# Editing a nanobody against a bacterial DUF960 protein

The target is a bacterial protein containing a DUF960 domain. Its binding site combines a helical surface, a neighboring loop and a stretch of strand.

Target sequence: MFDDQKFLTRGVENEIPSWLINLMWHIVLTMEVEGKDCLQVFTLTKTPTGQHIIHEQEQPPYRYELDVPCDDAIDAKVFVIDDLTHSTMLLAEEY

Starting nanobody sequence: QVQLQESGGGLVQPGGSLRLSCAASGSLYDLWIMGWYRQAPGKQREQVATITIGGSTKYADSVKGRFTISRDNAKNTVYLQMNSLKPEDTAVYYCNAFDPYDTENFGTSWGQGTQVTVSS

Backbone model:
């Protein structure tokens, strides 16, 4: 799962900085779980020092948080969805 | 393009120690996350330890208290000190790194691996 071709929406391309797109893919690709849910959820929040990132999935339950210093932090909710043939990163509002 | 070279693997007796090193080259930018993963025959690859550029670490439960990850940012090198080694630690150990501005493979790079064998 998440092993096939990867896509992102125009919304993600326009709203999310490239380093953060790459980081979210990296997190999904390297997460340590017994099984990956087809839906991966990222909650992105600005902080005074940079970017706060919450990564979660429902089944099995998994939660990971990371703080990254940066100048271009954003507030957004992002989904990464795998349908067994490809994966797509999209804004939650596009779902 | 980031390239990763692991070293320091080998054969060691149970209770022994090894120190793995992984040197990164070809990076134009800082490596934000570096880590060690391992794969035993017939098993899925698993995360062993990760370290961020700011020094925050995370360990698999199976290695806590025995393994220590560290990094030298000036050398772009990550280390894994493995103490109190057990036969179940036998695996190929892979270095992993994340460069947020590398467009290949979403900034994710893997080394080719180094064999660690714990056997009497």
């Amino acid at each position: 799962m998440f092993d096939d071709q990867k896509f992102l929406t125009r919304g993600v391309e326009n709203e999310i900085p490239s380093w953060l797109i790459n980081l979210m893919w990296h997190i999904v690709l390297t997460m340590e779980v017994e099984g990956k849910d087809c839906l991966q959820v990222f909650t992105l929040t600005k902080t005074p020092t940079g970017q706060h990132i919450i990564h979660e999935q429902e089944q099995p339950p998994y939660r990971y948080e990371l703080d990254v210093p940066c100048d271009d932090a954003i507030d957004a909710k992002v989904f990464v969805i795998d349908d067994l043939t490809h994966s797509t990163m999209l804004l939650a509002e596009e779902y | 393009q980031v390239q990763l070279q692991e070293s320091g693997g080998g054969l060691v007796q149970p209770g022994g120690s090894l120190r793995l090193s992984c040197a990164a080259s070809g990076s134009l930018y800082d490596l934000w996350i570096m880590g060690w993963y391992r794969q035993a025959p017939g098993k899925q690859r698993e995360q062993v330890a990760t370290i961020t550029i700011g020094g925050s670490t995370k360990y698999a439960d199976s290695v806590k208290g025995r393994f220590t990850i560290s990094r030298d940012n000036a050398k772009n090198t990550v280390y894994l000190q493995m103490n109190s080694l057990k036969p179940e630690d036998t695996a190929v150990y892979y270095c992993n790194a994340f460069d947020p501005y590398d467009t290949e493979n979403f900034g994710t790079s893997w080394g080719q691996g180094t064999q660690v064998t714990v056997s009497s």

On the target, Trp19, Asn22, Leu23, His26, Ile27 and Thr30 are helical, Glu32 lies in the loop, and Tyr62 and Tyr64 through Pro69 are in strands. Nanobody numbering is sequential, rather than following an antibody scheme. All structures here are modeled, so every effect on binding is a prediction, not a measurement. Each design edits the incumbent, the best nanobody so far, and is compared with it.

## Design 1

The CDR3 edit p.Pro100Ser is predicted to be damaging. Pro100 rests against target Trp19 and hydrogen-bonds through its backbone to target Asn22. Serine only grazes Trp19, and both that bond and binder Tyr101's packing are lost. Proline's rigid, nonpolar ring probably helps position the loop.

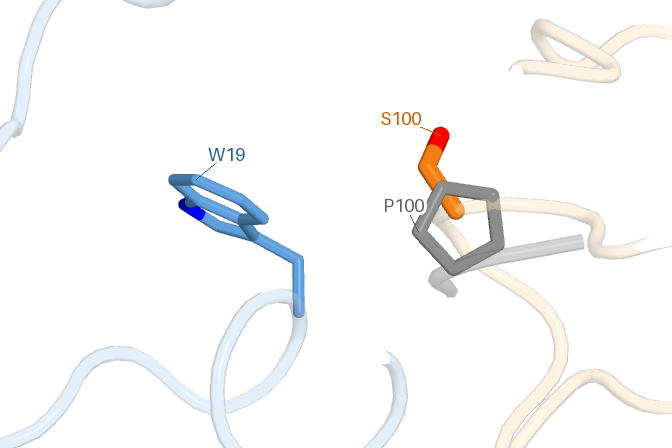
The p.Pro100Ser edit beside Trp19, with the old side chain gray, the new one orange and target residues blue. Here and below, any dashes link polar atoms that lie close in one sampled model; some don't hold up in repeat predictions, and the text doesn't count them.

## Design 2

In CDR1, p.Ile33Asn is predicted to be severely damaging. Ile33 only brushes target Leu23 and His26, yet with asparagine the complex cannot be modeled reliably. A polar amide may be hard to bury here.

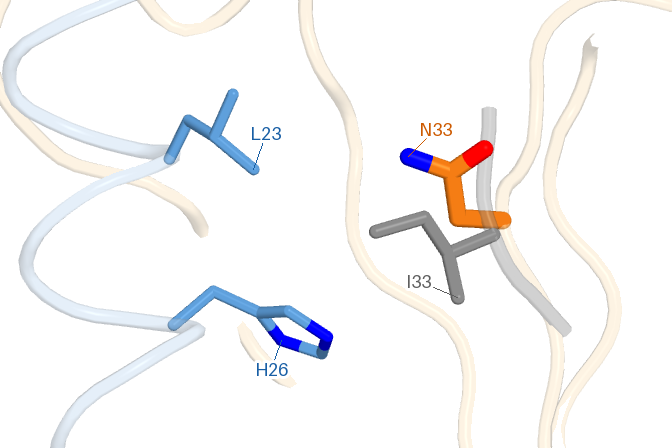
The p.Ile33Asn edit, overlaid on the earlier pose, near target Leu23 and His26.

## Design 3

Together, p.Phe98His and p.Phe106Leu in CDR3 are predicted to be highly damaging. Phe98 covers target Asn22, Leu23 and His26, while Phe106 meets target Lys6, Asn22 and Trp25. No dependable binding arrangement remains, and either lost phenyl ring could be responsible.

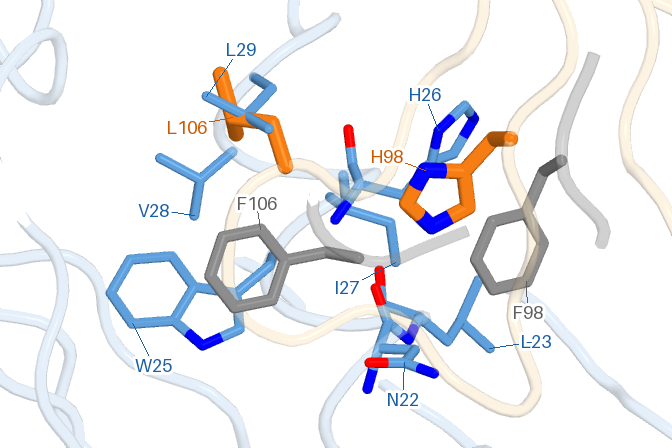
The p.Phe98His and p.Phe106Leu edits, superimposed on the earlier pose, with target Asn22, Leu23, Trp25 and His26.

## Design 4

The CDR3 combination of p.Ala97Pro, p.Pro100Met and p.Phe106Ala is predicted to be severely damaging, leaving the nanobody's placement uncertain. Ala97 originally skims target His26. Moving a proline may distort the loop, while alanine at 106 removes aromatic surface; these effects cannot be separated.

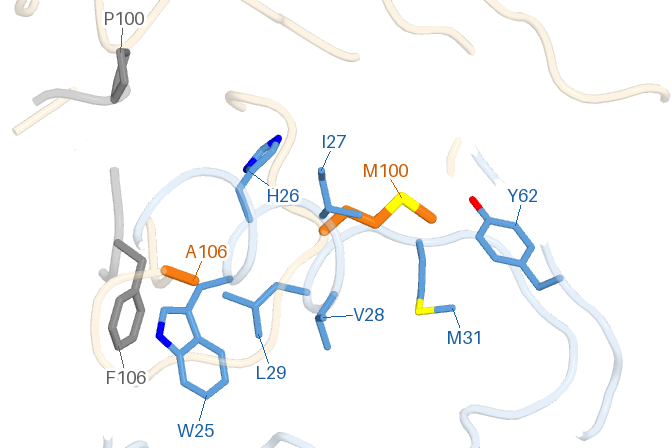
The p.Pro100Met and p.Phe106Ala edits, overlaid on the earlier pose, with target Trp25, His26 and Leu29.

## Design 5

The CDR2 edit p.Thr52Leu is predicted to be advantageous and is carried forward. Threonine has no stable target contact, whereas leucine reaches target Leu66, plausibly shielding that hydrophobic strand residue from water. Binder Thr108 also gains packing against target His26.

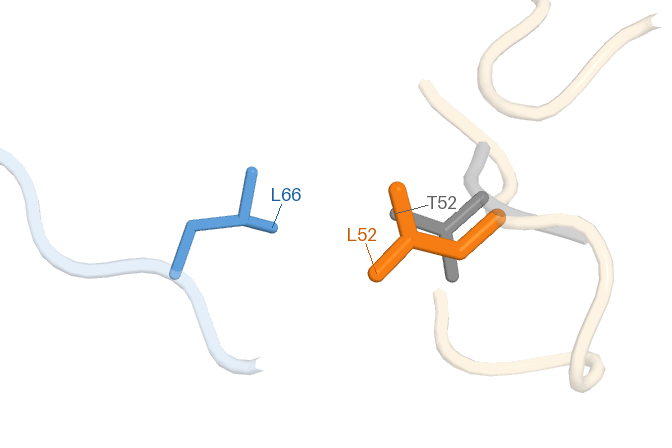
The p.Thr52Leu edit beside target Leu66.

## Design 6

Combining p.Ile33Ser, p.Lys58Trp in CDR2 and p.Phe106Tyr is predicted to be damaging. Ser33 hydrogen-bonds to target His26, Trp58 trades a slight contact with target Tyr64 for packing and a hydrogen bond at target Glu32, and Tyr106 bonds to the backbone of target Lys6. However, the nanobody shifts, losing Leu52's contact with target Leu66 and Thr108's bond to His26. New hydrogen bonds need not repay the cost of displacing existing contacts.

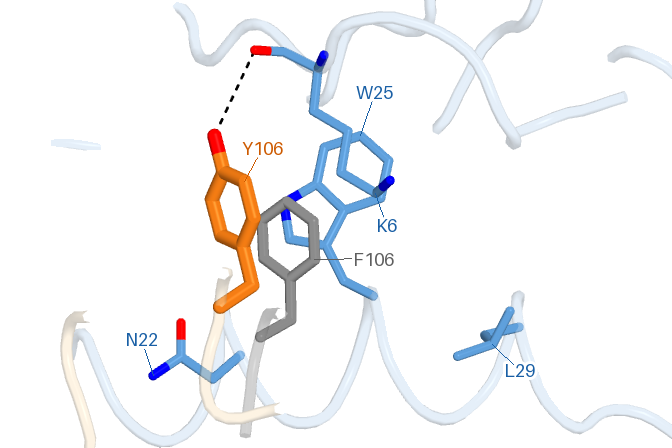
The p.Phe106Tyr edit with target Lys6, Asn22, Trp25 and Leu29.

## Design 7

The pair p.Trp32Ile, in CDR1, and p.Phe106Gly is predicted to be highly damaging. In the incumbent, Trp32 lies against target Trp19 and Val68, and Phe106 against target Lys6 and Trp25. Without both rings no credible complex emerges, perhaps through lost packing or glycine's added flexibility.

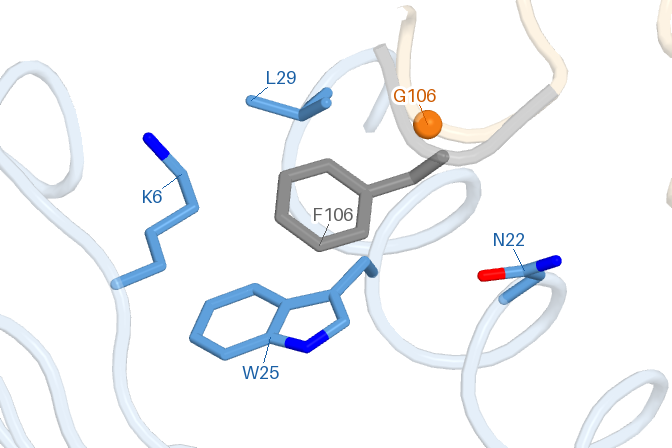
The p.Phe106Gly edit, superimposed on the earlier pose, with target Lys6, Asn22 and Trp25.

## Design 8

The CDR3 edit p.Tyr101Phe is predicted to be tolerated, with essentially no change. Either ring sits against target Trp19, suggesting that the hydroxyl contributes little. The incumbent keeps tyrosine.

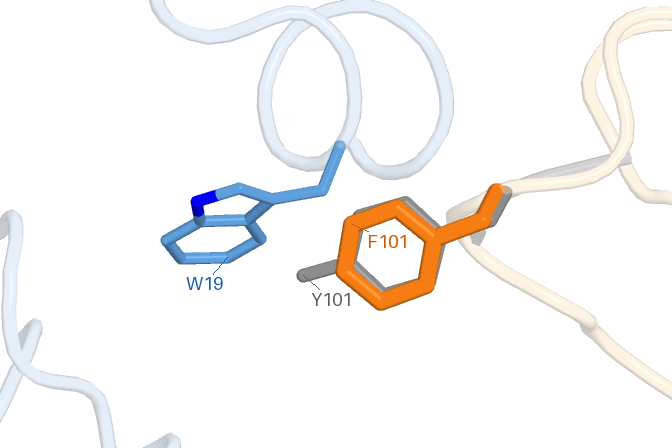
The p.Tyr101Phe edit beside target Trp19.

## Design 9

Jointly, p.Trp32Ile, p.Leu52Ala and the CDR3 edit p.Asn96Gln are predicted to be advantageous, and all enter the incumbent. Ile32 keeps target Trp19 and Val68 and adds Leu23. Ala52 still meets target Leu66, while Gln96, like asparagine, only skims target His26 and Thr30.

The nanobody repositions: its Ile33 now nestles against Leu23, Ile53 reaches Val68, and framework Gln47 hydrogen-bonds to the Thr30 backbone. Binder Glu46 no longer sits near the like-charged target Glu32, although Phe106's contact with target Trp25 and Thr108's bond to His26 disappear. Smaller side chains may allow a closer fit, but no edit earns individual credit. Ile32's presence here points toward Gly106 as the problem in design 7.

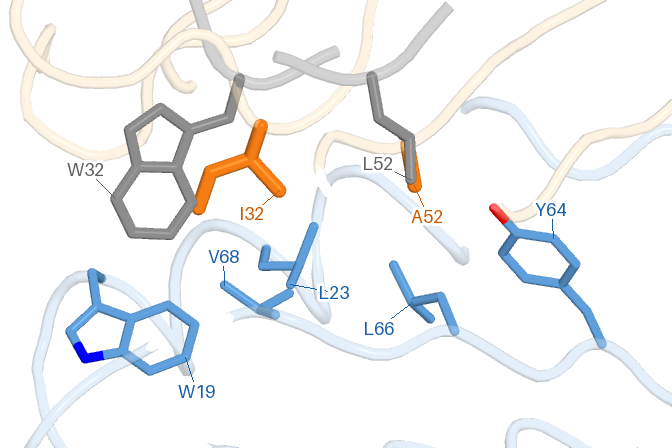
The p.Trp32Ile and p.Leu52Ala edits with target Trp19, Leu23, Leu66 and Val68.

## Design 10

The set p.Lys58Phe, p.Gln96Leu and p.Phe98Leu is predicted to be severely damaging, with no trustworthy model of the complex. Lys58 in the incumbent hydrogen-bonds to target Tyr62 and lies along Tyr64. Phenylalanine cannot make that bond, and Leu98 offers the helix less surface. Either change, or losing the amide at 96, could matter.

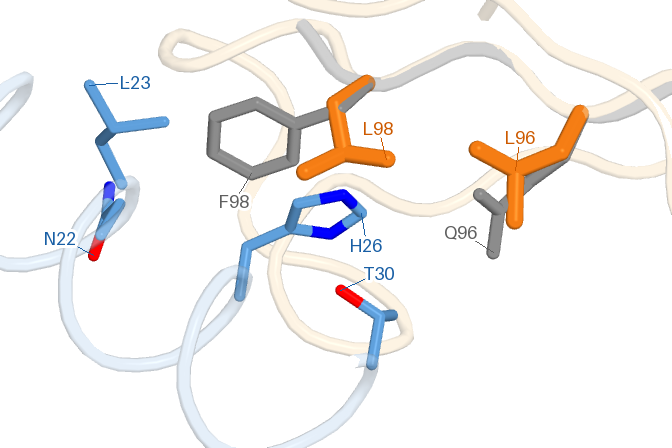
The p.Phe98Leu and p.Gln96Leu edits, overlaid on the earlier pose, with target Asn22, Leu23, His26 and Thr30.

## Design 11

Together, p.Lys58Asn, p.Pro100Asn and p.Phe106Ile are predicted to be damaging. Asn100 retains proline's contacts and adds a hydrogen bond to target Asn22, while Ile106 reaches target Trp25 as well as Lys6. But the shorter Asn58 loses target Tyr62 and Tyr64, and as the nanobody shifts, its Tyr29 meets target Trp19 in place of Tyr101. The losses apparently outweigh the gains.

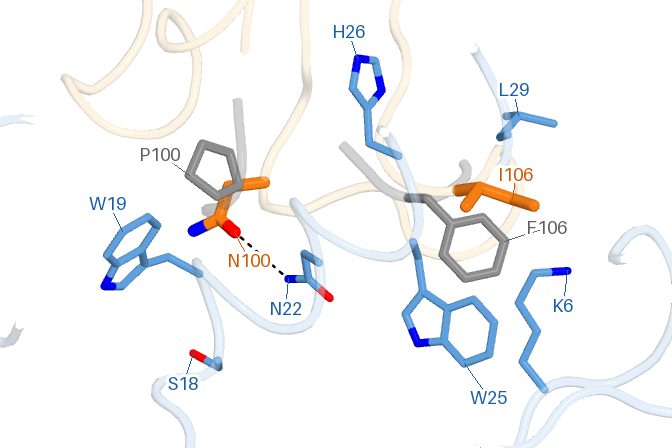
The p.Pro100Asn and p.Phe106Ile edits with target Lys6, Trp19, Asn22 and Trp25.

## Design 12

Alone, p.Ile33Arg is predicted to be highly damaging, and the binding arrangement becomes uncertain. Ile33 adjoins target Leu23, in a largely nonpolar space that probably cannot accommodate a long, charged side chain.

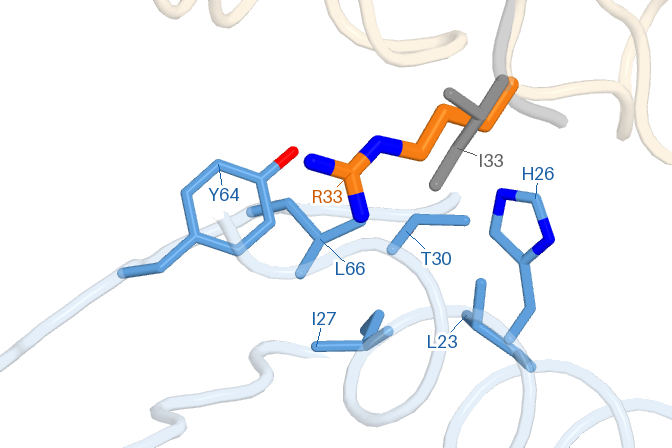
The p.Ile33Arg edit, superimposed on the earlier pose, with target Leu23, His26, Ile27 and Leu66.

## Design 13

Combining p.Ile33Val, p.Gln96Asn and the CDR3 edit p.Asn105Asp is predicted to be damaging. Valine only grazes target Leu23, suggesting underfilling, while contacts at 96 stay slight and 105 has no stable partner. Binder Tyr37 replaces Gln47 in bonding to target Thr30, but Ile53 loses target Val68 and Ser56 loses its bond to the backbone of target Glu65.

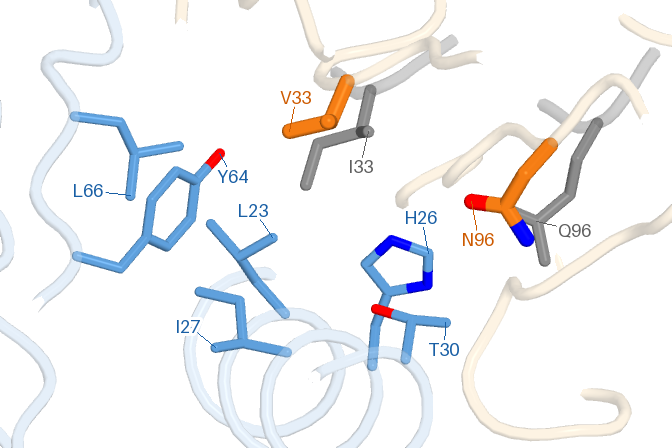
The p.Ile33Val and p.Gln96Asn edits with target Leu23, His26, Thr30 and Leu66.

## Design 14

The pair p.Ile33Asn and p.Phe106Gln is predicted to be severely damaging. Amides replace the nonpolar groups facing target Leu23 and Lys6, and no reliable placement results. Design 2 suggests that Asn33 alone could account for this.

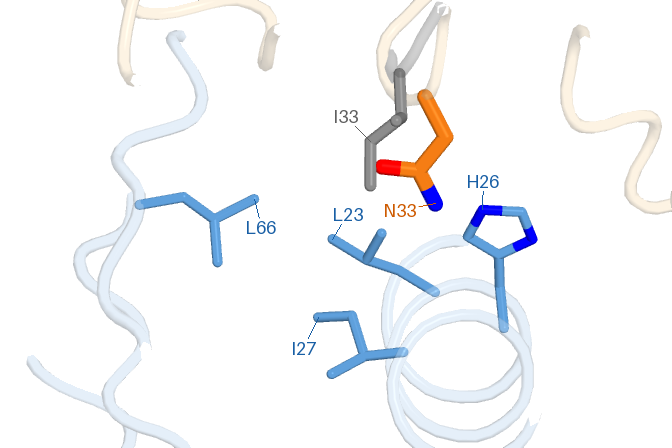
The p.Ile33Asn edit, overlaid on the earlier pose, with target Leu23, His26 and Leu66.

## Design 15

The CDR1 edit p.Tyr29Glu, together with p.Asn105Asp, is predicted to be advantageous, and both are kept. Neither position contacts the target steadily, before or after. Binder Gln47 gains a backbone hydrogen bond to target Glu32, but the contacts do not explain how the edits help.

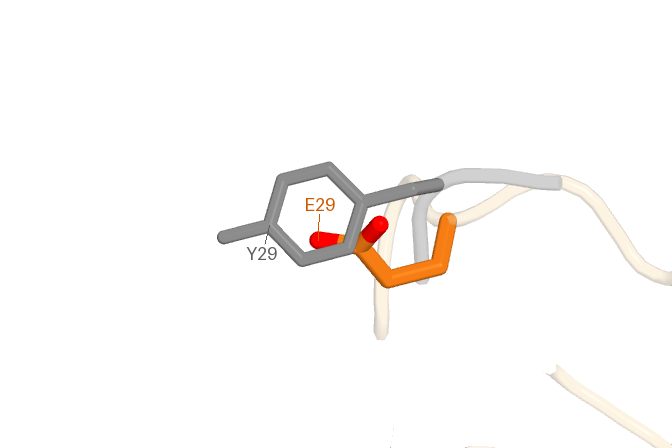
The p.Tyr29Glu edit, with no target residue close enough to be drawn.

## Design 16

On the new incumbent, p.Pro100Ser is predicted to be damaging. Serine preserves the contacts with target Trp19 and Asn22, so these do not explain the decline. Lost loop rigidity is a possible cause, consistent with design 1.

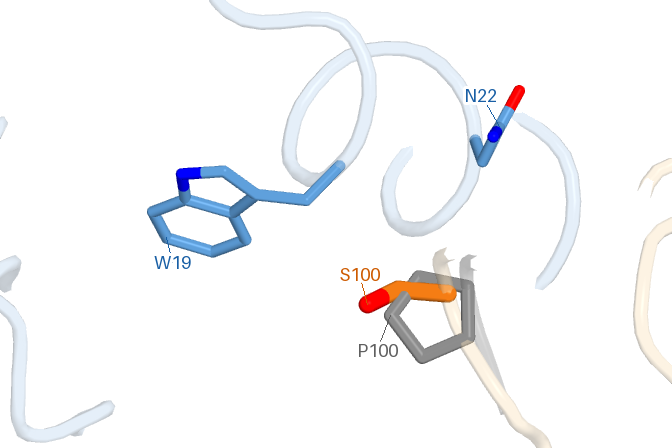
The p.Pro100Ser edit with target Trp19 and Asn22.

## Design 17

Pairing p.Ile33Leu with p.Pro100Ser is predicted to be highly damaging. Leu33 meets target Leu66 as well as Leu23, but Ser100 only brushes target Trp19. Binder Gln47 loses its bond to target Thr30, Ile53 its packing with Val68, and Gly54 its backbone bond with Asp67. Binder Glu46 again approaches target Glu32, while Phe106 and Thr108 regain earlier contacts. The decline exceeds that of Ser100 alone, suggesting that leucine's different branching adds a cost.

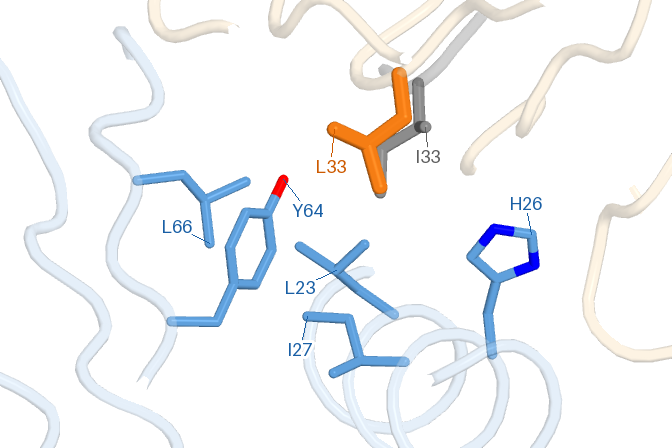
The p.Ile33Leu edit with target Leu23, His26, Tyr64 and Leu66.

## What the target asks of a binder

Design 15 is the best overall, with a confidently modeled interface and far better predicted binding than the start. Its net edits are p.Tyr29Glu, p.Trp32Ile, p.Thr52Ala, p.Asn96Gln and p.Asn105Asp.

Final nanobody sequence: QVQLQESGGGLVQPGGSLRLSCAASGSLEDLIIMGWYRQAPGKQREQVATIAIGGSTKYADSVKGRFTISRDNAKNTVYLQMNSLKPEDTAVYYCQAFDPYDTEDFGTSWGQGTQVTVSS

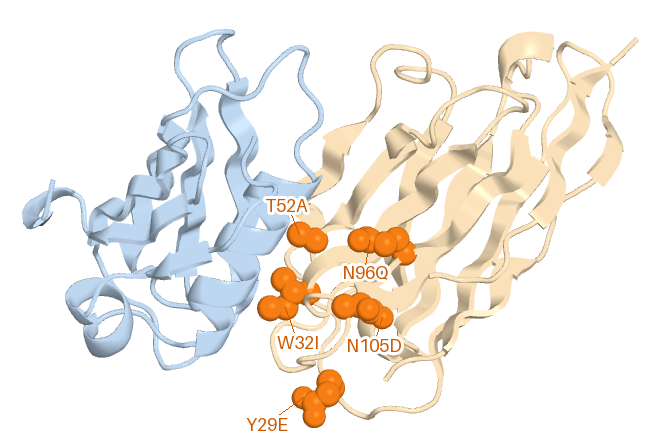
The final complex, with the target pale blue, the binder pale orange and side chains that differ from the start as orange spheres.

The predictions favor well-fitted nonpolar side chains over target Trp19, Leu23, Leu66 and Val68. On the binder, this means isoleucine at 32 and 33, proline at 100, phenylalanine at 98, and tyrosine or phenylalanine at 101. Ala52 and Ile53 cover the strand, and leucine at 52 helps in the earlier arrangement.

Hydrogen bonds border this core in the favored model: binder Gln47 engages target Thr30 and Glu32, Gly54 and Ser56 engage the strand backbone, and the long Lys58 reaches target Tyr62.

The predictions argue most clearly against polar or charged residues at binder position 33 and serine at 100. Replacing Lys58, Phe98 or Phe106 also looks risky, although each changes only alongside other edits. Extra hydrogen bonds are best avoided when they come at the expense of the nonpolar fit.